The starting design was a nanobody set against a largely helical surface of 4a-hydroxytetrahydrobiopterin dehydratase from Pichia. All structures and binding effects described here were computed, and none was measured. Residues are numbered sequentially along each chain, not by an antibody scheme.

Target sequence: MKLNALQIKTLAAAVPKWQFVPAITDNACDKLTRKYQFRSFEESWCFLTRVAMKSHKLGHHPLIKNLYNVVELELTTHNVQGLSELDFKMAKSIEKAANQLGVKD

Starting nanobody: QVQLVESGGGLVQPGGSLRLSCVDSRSILSKSFNNWYRQAPGKERELVAALLRSGDTFYADSVKGRFTISRDNAKNTVYLQMRDLKPEDTAVYYCNLVPDNPGEPSPWGQGTQVTVSS

The binder's Phe33, in CDR1, lay against target Leu3, Gln7, Leu11 and Glu85. From CDR2, Leu52 also met Leu11 and Glu85, while Phe58 covered Leu11, Ala14, Phe88 and Lys92. Polar links bordered these contacts: binder Arg53 formed a salt bridge and Ser54 a hydrogen bond with target Glu85, and binder Asp56 paired with Lys89 despite lying near the like charge of Glu85. In CDR3, Val98 rested on target Leu6 and Gln7, Pro99 and Asp100 made backbone hydrogen bonds to Asn4, and Asp100 also bonded to Gln7. Framework Leu47 touched target Ala13.

Round 1 introduced F33Y and P102Q, and predicted binding was much weaker. The variant could not be placed reliably on the target. Binder Pro102 had only grazed target Asn4, whereas Phe33 was central. A tyrosine hydroxyl may be hard to accommodate beside target Leu3 and Leu11, though losing the proline could also have loosened CDR3.

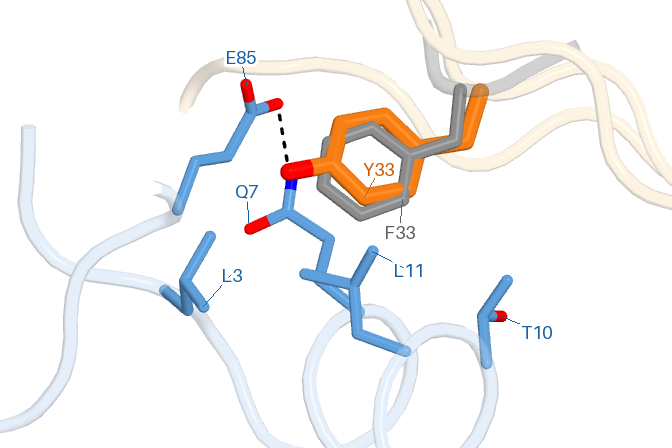
F33Y is shown with target Leu3, Gln7, Thr10, Leu11 and Glu85, with the old side chain gray, the new one orange and target residues blue. In every panel, a dashed line is a polar contact in that particular model; the text follows the consensus of the predictions, so the two can differ.

In round 2, F33K, Y59Q and V98A weakened predicted binding sharply, leaving no dependable pose. Binder Tyr59 had no stable contact to lose, so the other changes are likelier causes. Lysine put a charge where a ring had met the target's leucines, and alanine offered less surface to target Leu6 and Gln7.

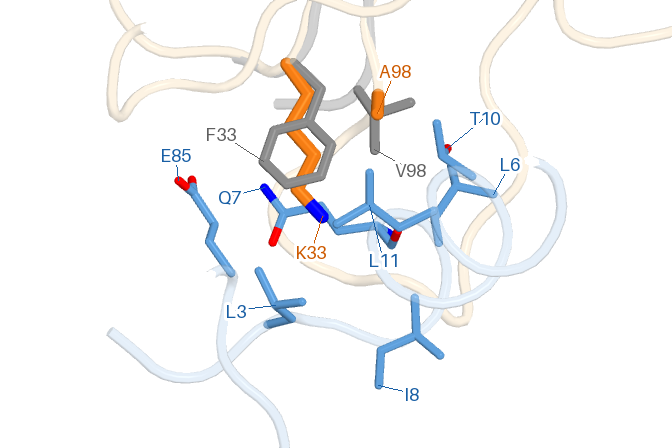
F33K and V98A are overlaid on the earlier pose, near target Leu3, Leu6, Gln7, Leu11 and Glu85.

Round 3 combined F33Q, N35E and L52T, with far weaker predicted binding and again no settled pose. Binder Phe33 and Leu52 had both covered target Leu11, and smaller, more polar replacements probably left it poorly buried. Glu35 also added a charge at a position that had just reached target Thr10. The starting design remained the working design.

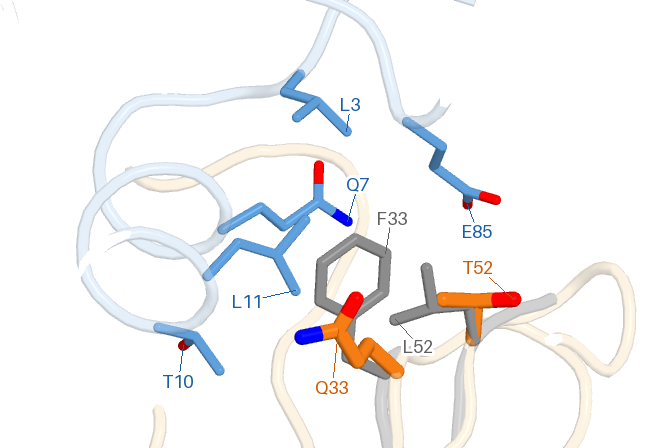
F33Q and L52T are overlaid on the earlier pose beside target Leu3, Gln7, Thr10, Leu11 and Glu85.

With V98S and P105E in round 4, predicted binding became stronger. Binder Ser98 kept the valine's contacts with target Leu6 and Gln7, and added a backbone hydrogen bond to Gln7 and a hydrogen bond to Thr10. Glu105 reached target Leu6, which the proline had not steadily done. These additions apparently outweighed the loss of the salt bridge from binder Arg53 to Glu85, although neither substitution can be credited alone. Both entered the working design.

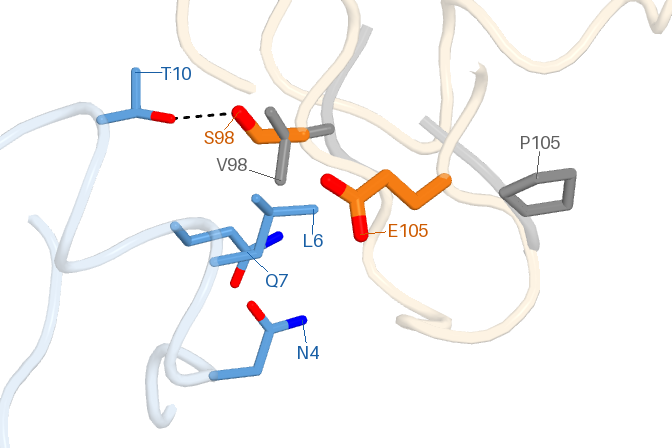
V98S and P105E appear with target Asn4, Leu6, Gln7 and Thr10.

Round 5 tried F33W, N34S and the reversion S98V, and predicted binding was much weaker. Binder Trp33 reached target Leu3 but lacked the contact with Thr10 that Phe33 made in the working design. Val98 touched only Leu6, giving up the serine's hydrogen bonds, and the bonds from binder Pro99 and Asp100 to target Asn4 and Gln7 also disappeared. Position 34 stayed off the interface. A loosened CDR3 may explain the drop.

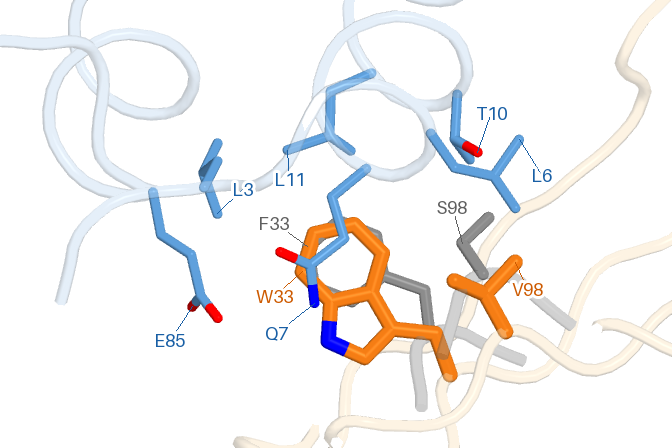
F33W and S98V are shown among target Leu3, Leu6, Gln7, Thr10, Leu11 and Glu85.

Round 6 joined I28R to F33W and S98V, giving stronger predicted binding. This time the binder's tryptophan spanned target Leu3, Gln7, Thr10, Leu11 and Glu85, and Val98 met both Leu6 and Gln7. The bonds from Pro99 and Asp100 survived. Binder Leu47 shifted from target Ala14 to Thr10, and Ser54 lost its bond to Glu85.

The broad indole ring plausibly suited this patch, but it had been present in round 5 too. The two variants differed only at binder positions 28 and 34, neither in steady contact with the target, so direct contacts do not explain why they diverged. All three substitutions were carried forward.

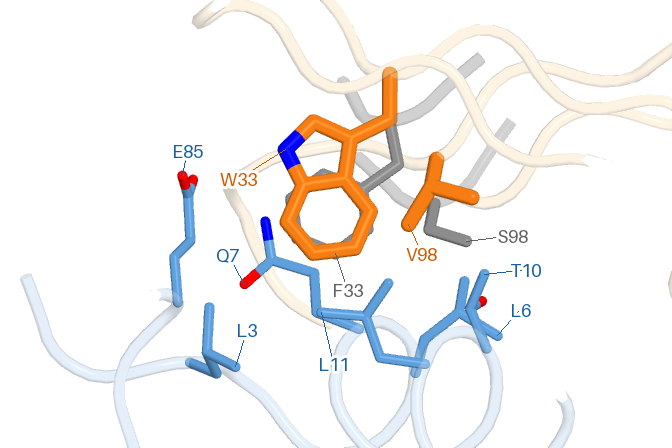
F33W and S98V are drawn against target Leu3, Leu6, Gln7, Thr10, Leu11 and Glu85.

G103S and E104L followed in round 7 and weakened predicted binding. Neither position held a steady target contact before or after, yet binder Val98 lost Gln7, Pro99 lost its bond to Asn4, and Glu105 left Leu6. Binder Leu47 regained Ala14 and Ser54 regained Glu85, apparently without compensating. The substitutions may have changed the shape of CDR3.

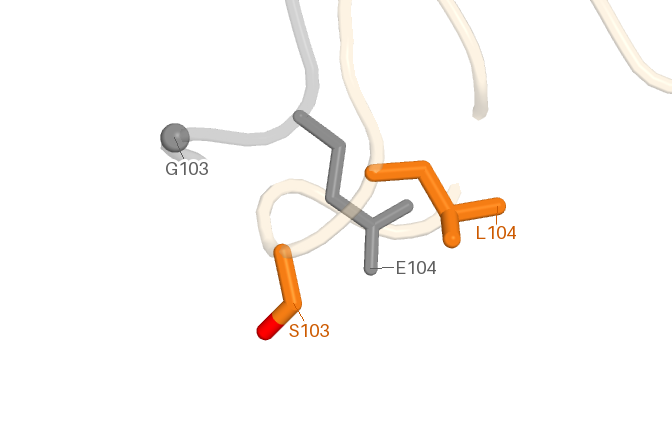
G103S and E104L are shown with the old binder overlaid on the new pose and no target residue close enough to draw.

In round 8, L29I, N101D and E104L made predicted binding far weaker. All three positions remained away from the target, and the only contact lost was the backbone hydrogen bond from binder Pro99 to target Asn4. That seems too little to account for so large a fall.

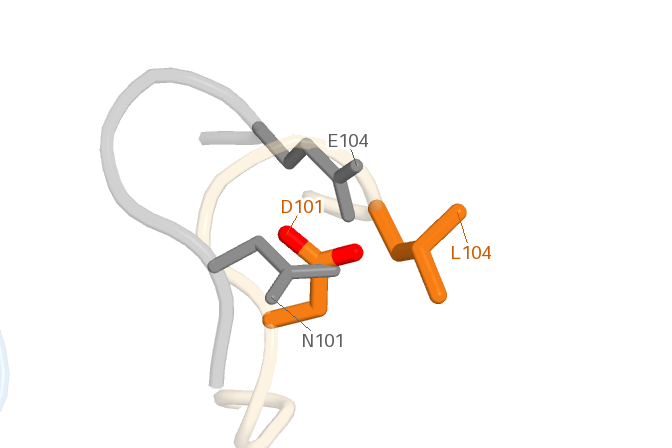
N101D and E104L are shown with no target residue within drawing range.

Round 9 used L29I and N101D alone, and predicted binding was again much weaker, so this pair was costly even without E104L. Binder Ile29 made no stable contact and Asp101 only brushed target Asn4, which does not explain the result. A branched side chain could have disturbed CDR1, or a new charge beside binder Asp100 could have disturbed CDR3.

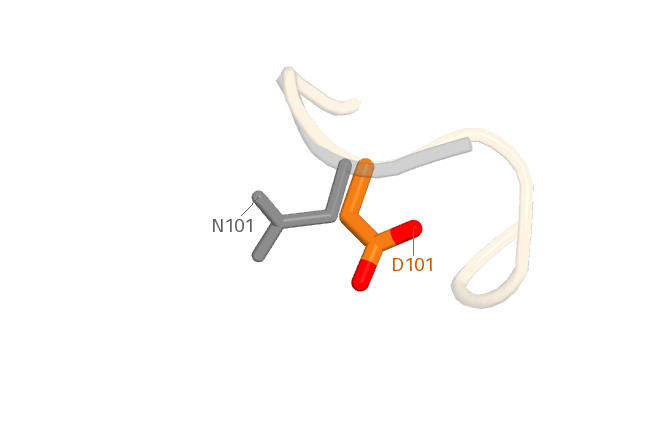
N101D is shown without any target residue near enough to include.

L52F, Y59A and V98L, in round 10, brought a large drop in predicted binding and no reliable pose. Binder positions 52 and 98 stayed hydrophobic but grew, which may have crowded target Leu11 and Glu85 at one site and Leu6 and Gln7 at the other. Binder Tyr59 had only skimmed target Ala14, though its ring may have supported the nanobody's own fold.

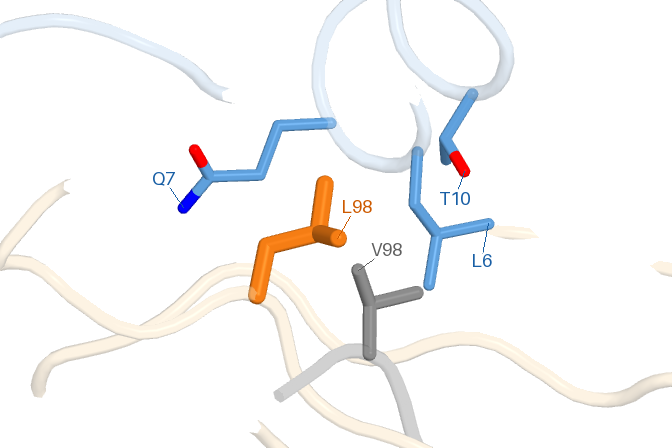
V98L appears beside target Leu6, Gln7 and Thr10.

Round 11 made N35D, T57S and F58L. Predicted binding was far weaker, and the binder's placement became uncertain. Its Phe58 had stretched across target Leu11, Ala14, Phe88, Lys89 and Lys92, a surface that leucine would probably cover less well. Serine could in principle have kept Thr57's backbone hydrogen bond to target Lys92, while the charge of Asp35 near target Thr10 was another possible cost.

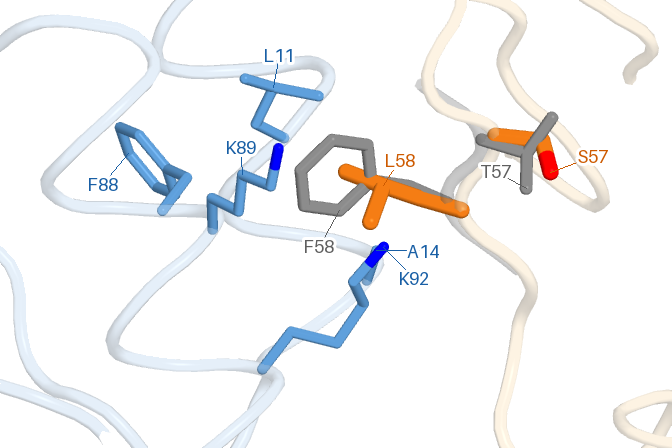
F58L and T57S are overlaid on the earlier pose with target Leu11, Ala14, Phe88, Lys89 and Lys92.

After N34S, T57D and G103S in round 12, predicted binding was stronger. Binder Asp57 retained the backbone hydrogen bond to target Lys92, and its negative charge may have suited the neighborhood of Lys89 and Lys92, though no new salt bridge formed. Ser34 and Ser103 made no steady contacts. Binder Val98 lost Gln7, and Pro99 and Asp100 lost their bonds to Asn4, so the contacts offer no clear reason for the gain.

This variant became the working design. N34S and G103S had each appeared in a variant with weaker predicted binding, a caution against judging a substitution by one combination.

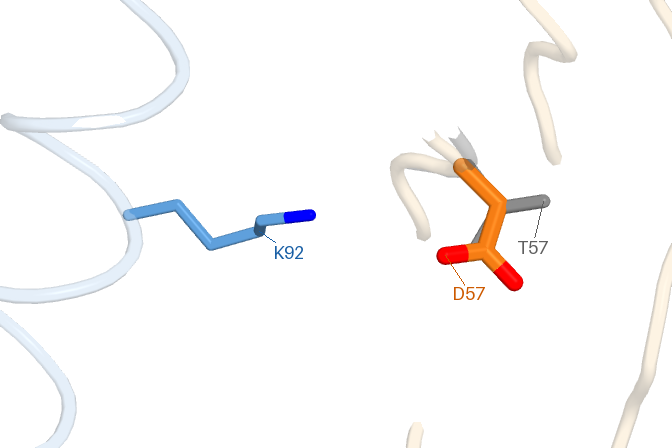
T57D is shown next to target Lys92.

Round 13 paired F58L with V98L, and predicted binding fell steeply, with no trustworthy pose. The binder gave up its ring over target Leu11 and Phe88 while gaining bulk against Leu6. Each substitution had already featured in a variant that lost its pose, and either or both could have been responsible.

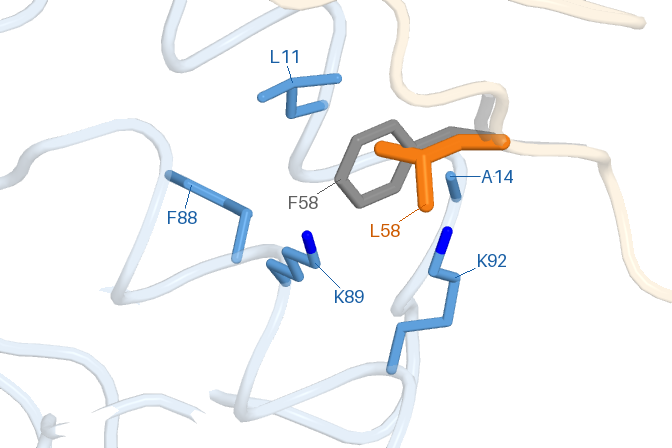
F58L is overlaid on the earlier pose among target Leu11, Ala14, Phe88, Lys89 and Lys92.

In round 14, L52D, V98P and S106G left predicted binding much weaker and the pose unresolved. Aspartate at binder position 52 would face both hydrophobic Leu11 and acidic Glu85 on the target, a poor match to either. Pro98 would remove a backbone hydrogen bond donor and constrain CDR3, while Gly106 would add flexibility where serine had lightly touched target Leu6.

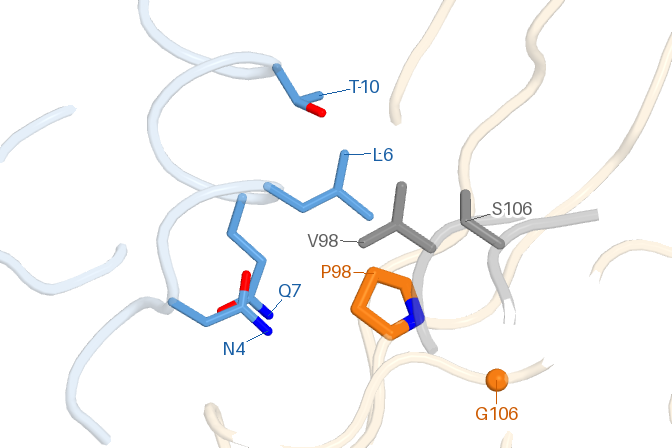
V98P and S106G are drawn with target Asn4, Leu6, Gln7 and Thr10.

Round 15 introduced S54G, D57S and Y59D, for far weaker predicted binding. Binder Asp59 gained a salt bridge and a backbone hydrogen bond with target Lys92. However, Ser57 no longer held that lysine, Gly54 lost the serine's faint contact with Glu85, and Asp56 stopped resting against Lys89. CDR2 seems to have shifted, at a cost the new salt bridge did not repay.

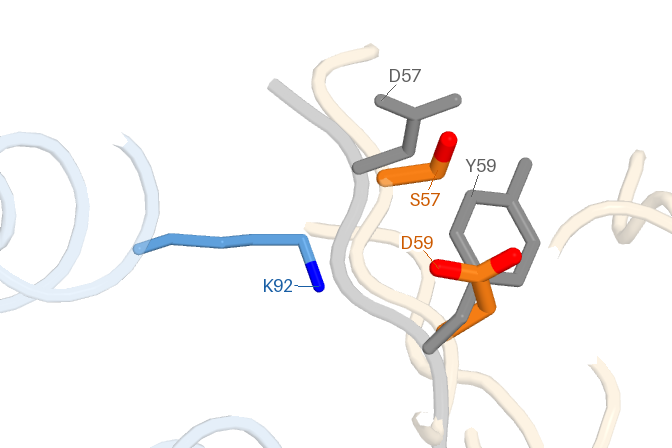
Y59D and D57S are shown near target Lys92.

With D56E and F58W in round 16, predicted binding was much weaker. Binder Trp58 met the same target residues as the phenylalanine, so its extra size brought no new partners. Glu56 only grazed target Lys89, losing the salt bridge along with the unfavorable approach to Glu85, and binder Asp57 lost its bond to Lys92. The longer acid, the larger ring or both may have displaced CDR2 from the lysines.

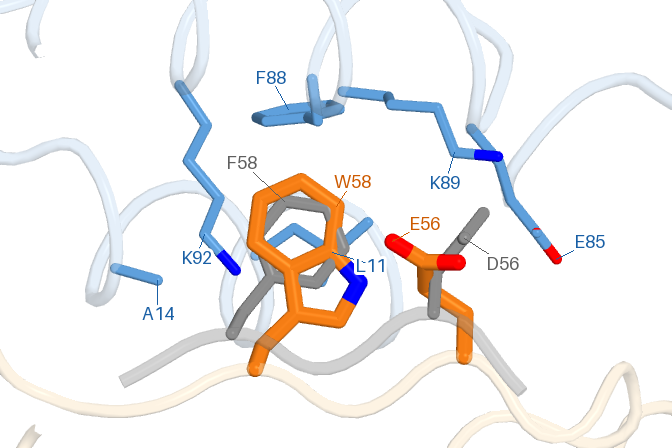
F58W and D56E appear with target Leu11, Ala14, Glu85, Phe88, Lys89 and Lys92.

Round 17 tested N35G, D57E and F58E, and predicted binding weakened greatly, with no convincing pose. Although acids might complement target Lys89 and Lys92, binder Glu58 also put a charge where the ring had covered Leu11, Ala14 and Phe88. That is a likely cause, but the longer Glu57 and the missing side chain at binder position 35 may have contributed.

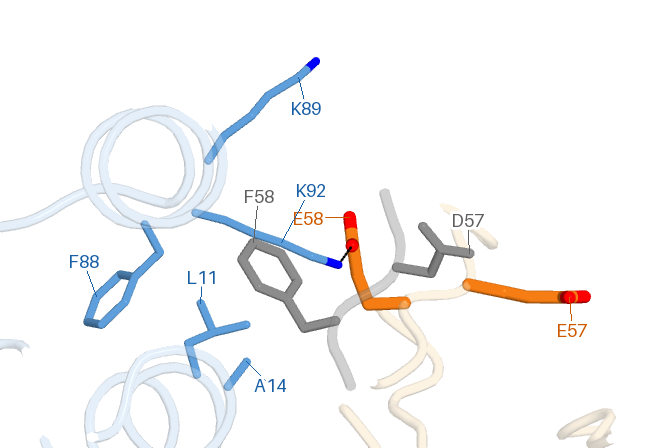
F58E and D57E are drawn beside target Leu11, Ala14, Phe88, Lys89 and Lys92.

The best design overall came from round 12, with a confidently modelled interface and far stronger predicted binding than the start. It carried I28R, F33W, N34S, T57D, G103S and P105E, with position 98 back at valine.

Final nanobody: QVQLVESGGGLVQPGGSLRLSCVDSRSRLSKSWSNWYRQAPGKERELVAALLRSGDDFYADSVKGRFTISRDNAKNTVYLQMRDLKPEDTAVYYCNLVPDNPSEESPWGQGTQVTVSS

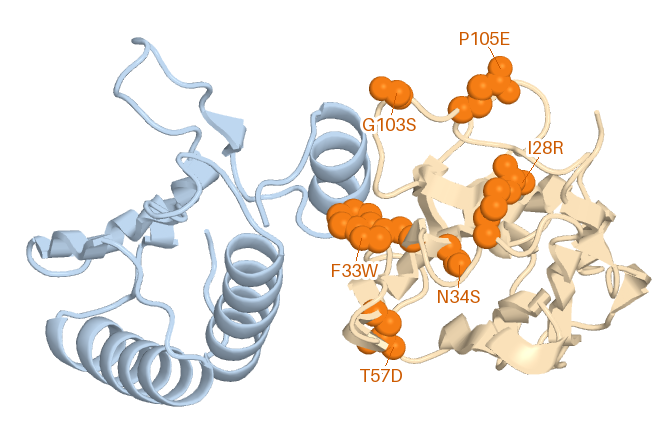
The whole final complex is shown with the target pale blue, the binder pale orange and side chains that differ from the start as orange spheres.

For this target, the predictions favor a hydrophobic center built around its Leu11. On the binder, that means tryptophan or phenylalanine at 33, leucine at 52, and phenylalanine at 58 reaching toward target Phe88. Framework Leu47 extends the cover over target Thr10, Ala13 and Ala14. At the edges, they favor the short acids Asp56 and Asp57 facing target Lys89 and Lys92, and a compact valine or serine at binder position 98 against Leu6. Binder Pro102 supplies a contact with target Asn4, whose hydrogen bonds to CDR3 proved dispensable.

The predictions argue against charged or small polar side chains at binder positions 33, 52 and 58, against resizing 52 or 58, and against leucine, alanine or proline at 98. Binder Asn35 and Tyr59 also look best retained, as do Leu29 and Asn101 despite their lack of steady contacts. Since substitutions were always made in groups, these preferences are inferences from combinations, and the firmest is to keep the aromatic and leucine side chains that cover target Leu11.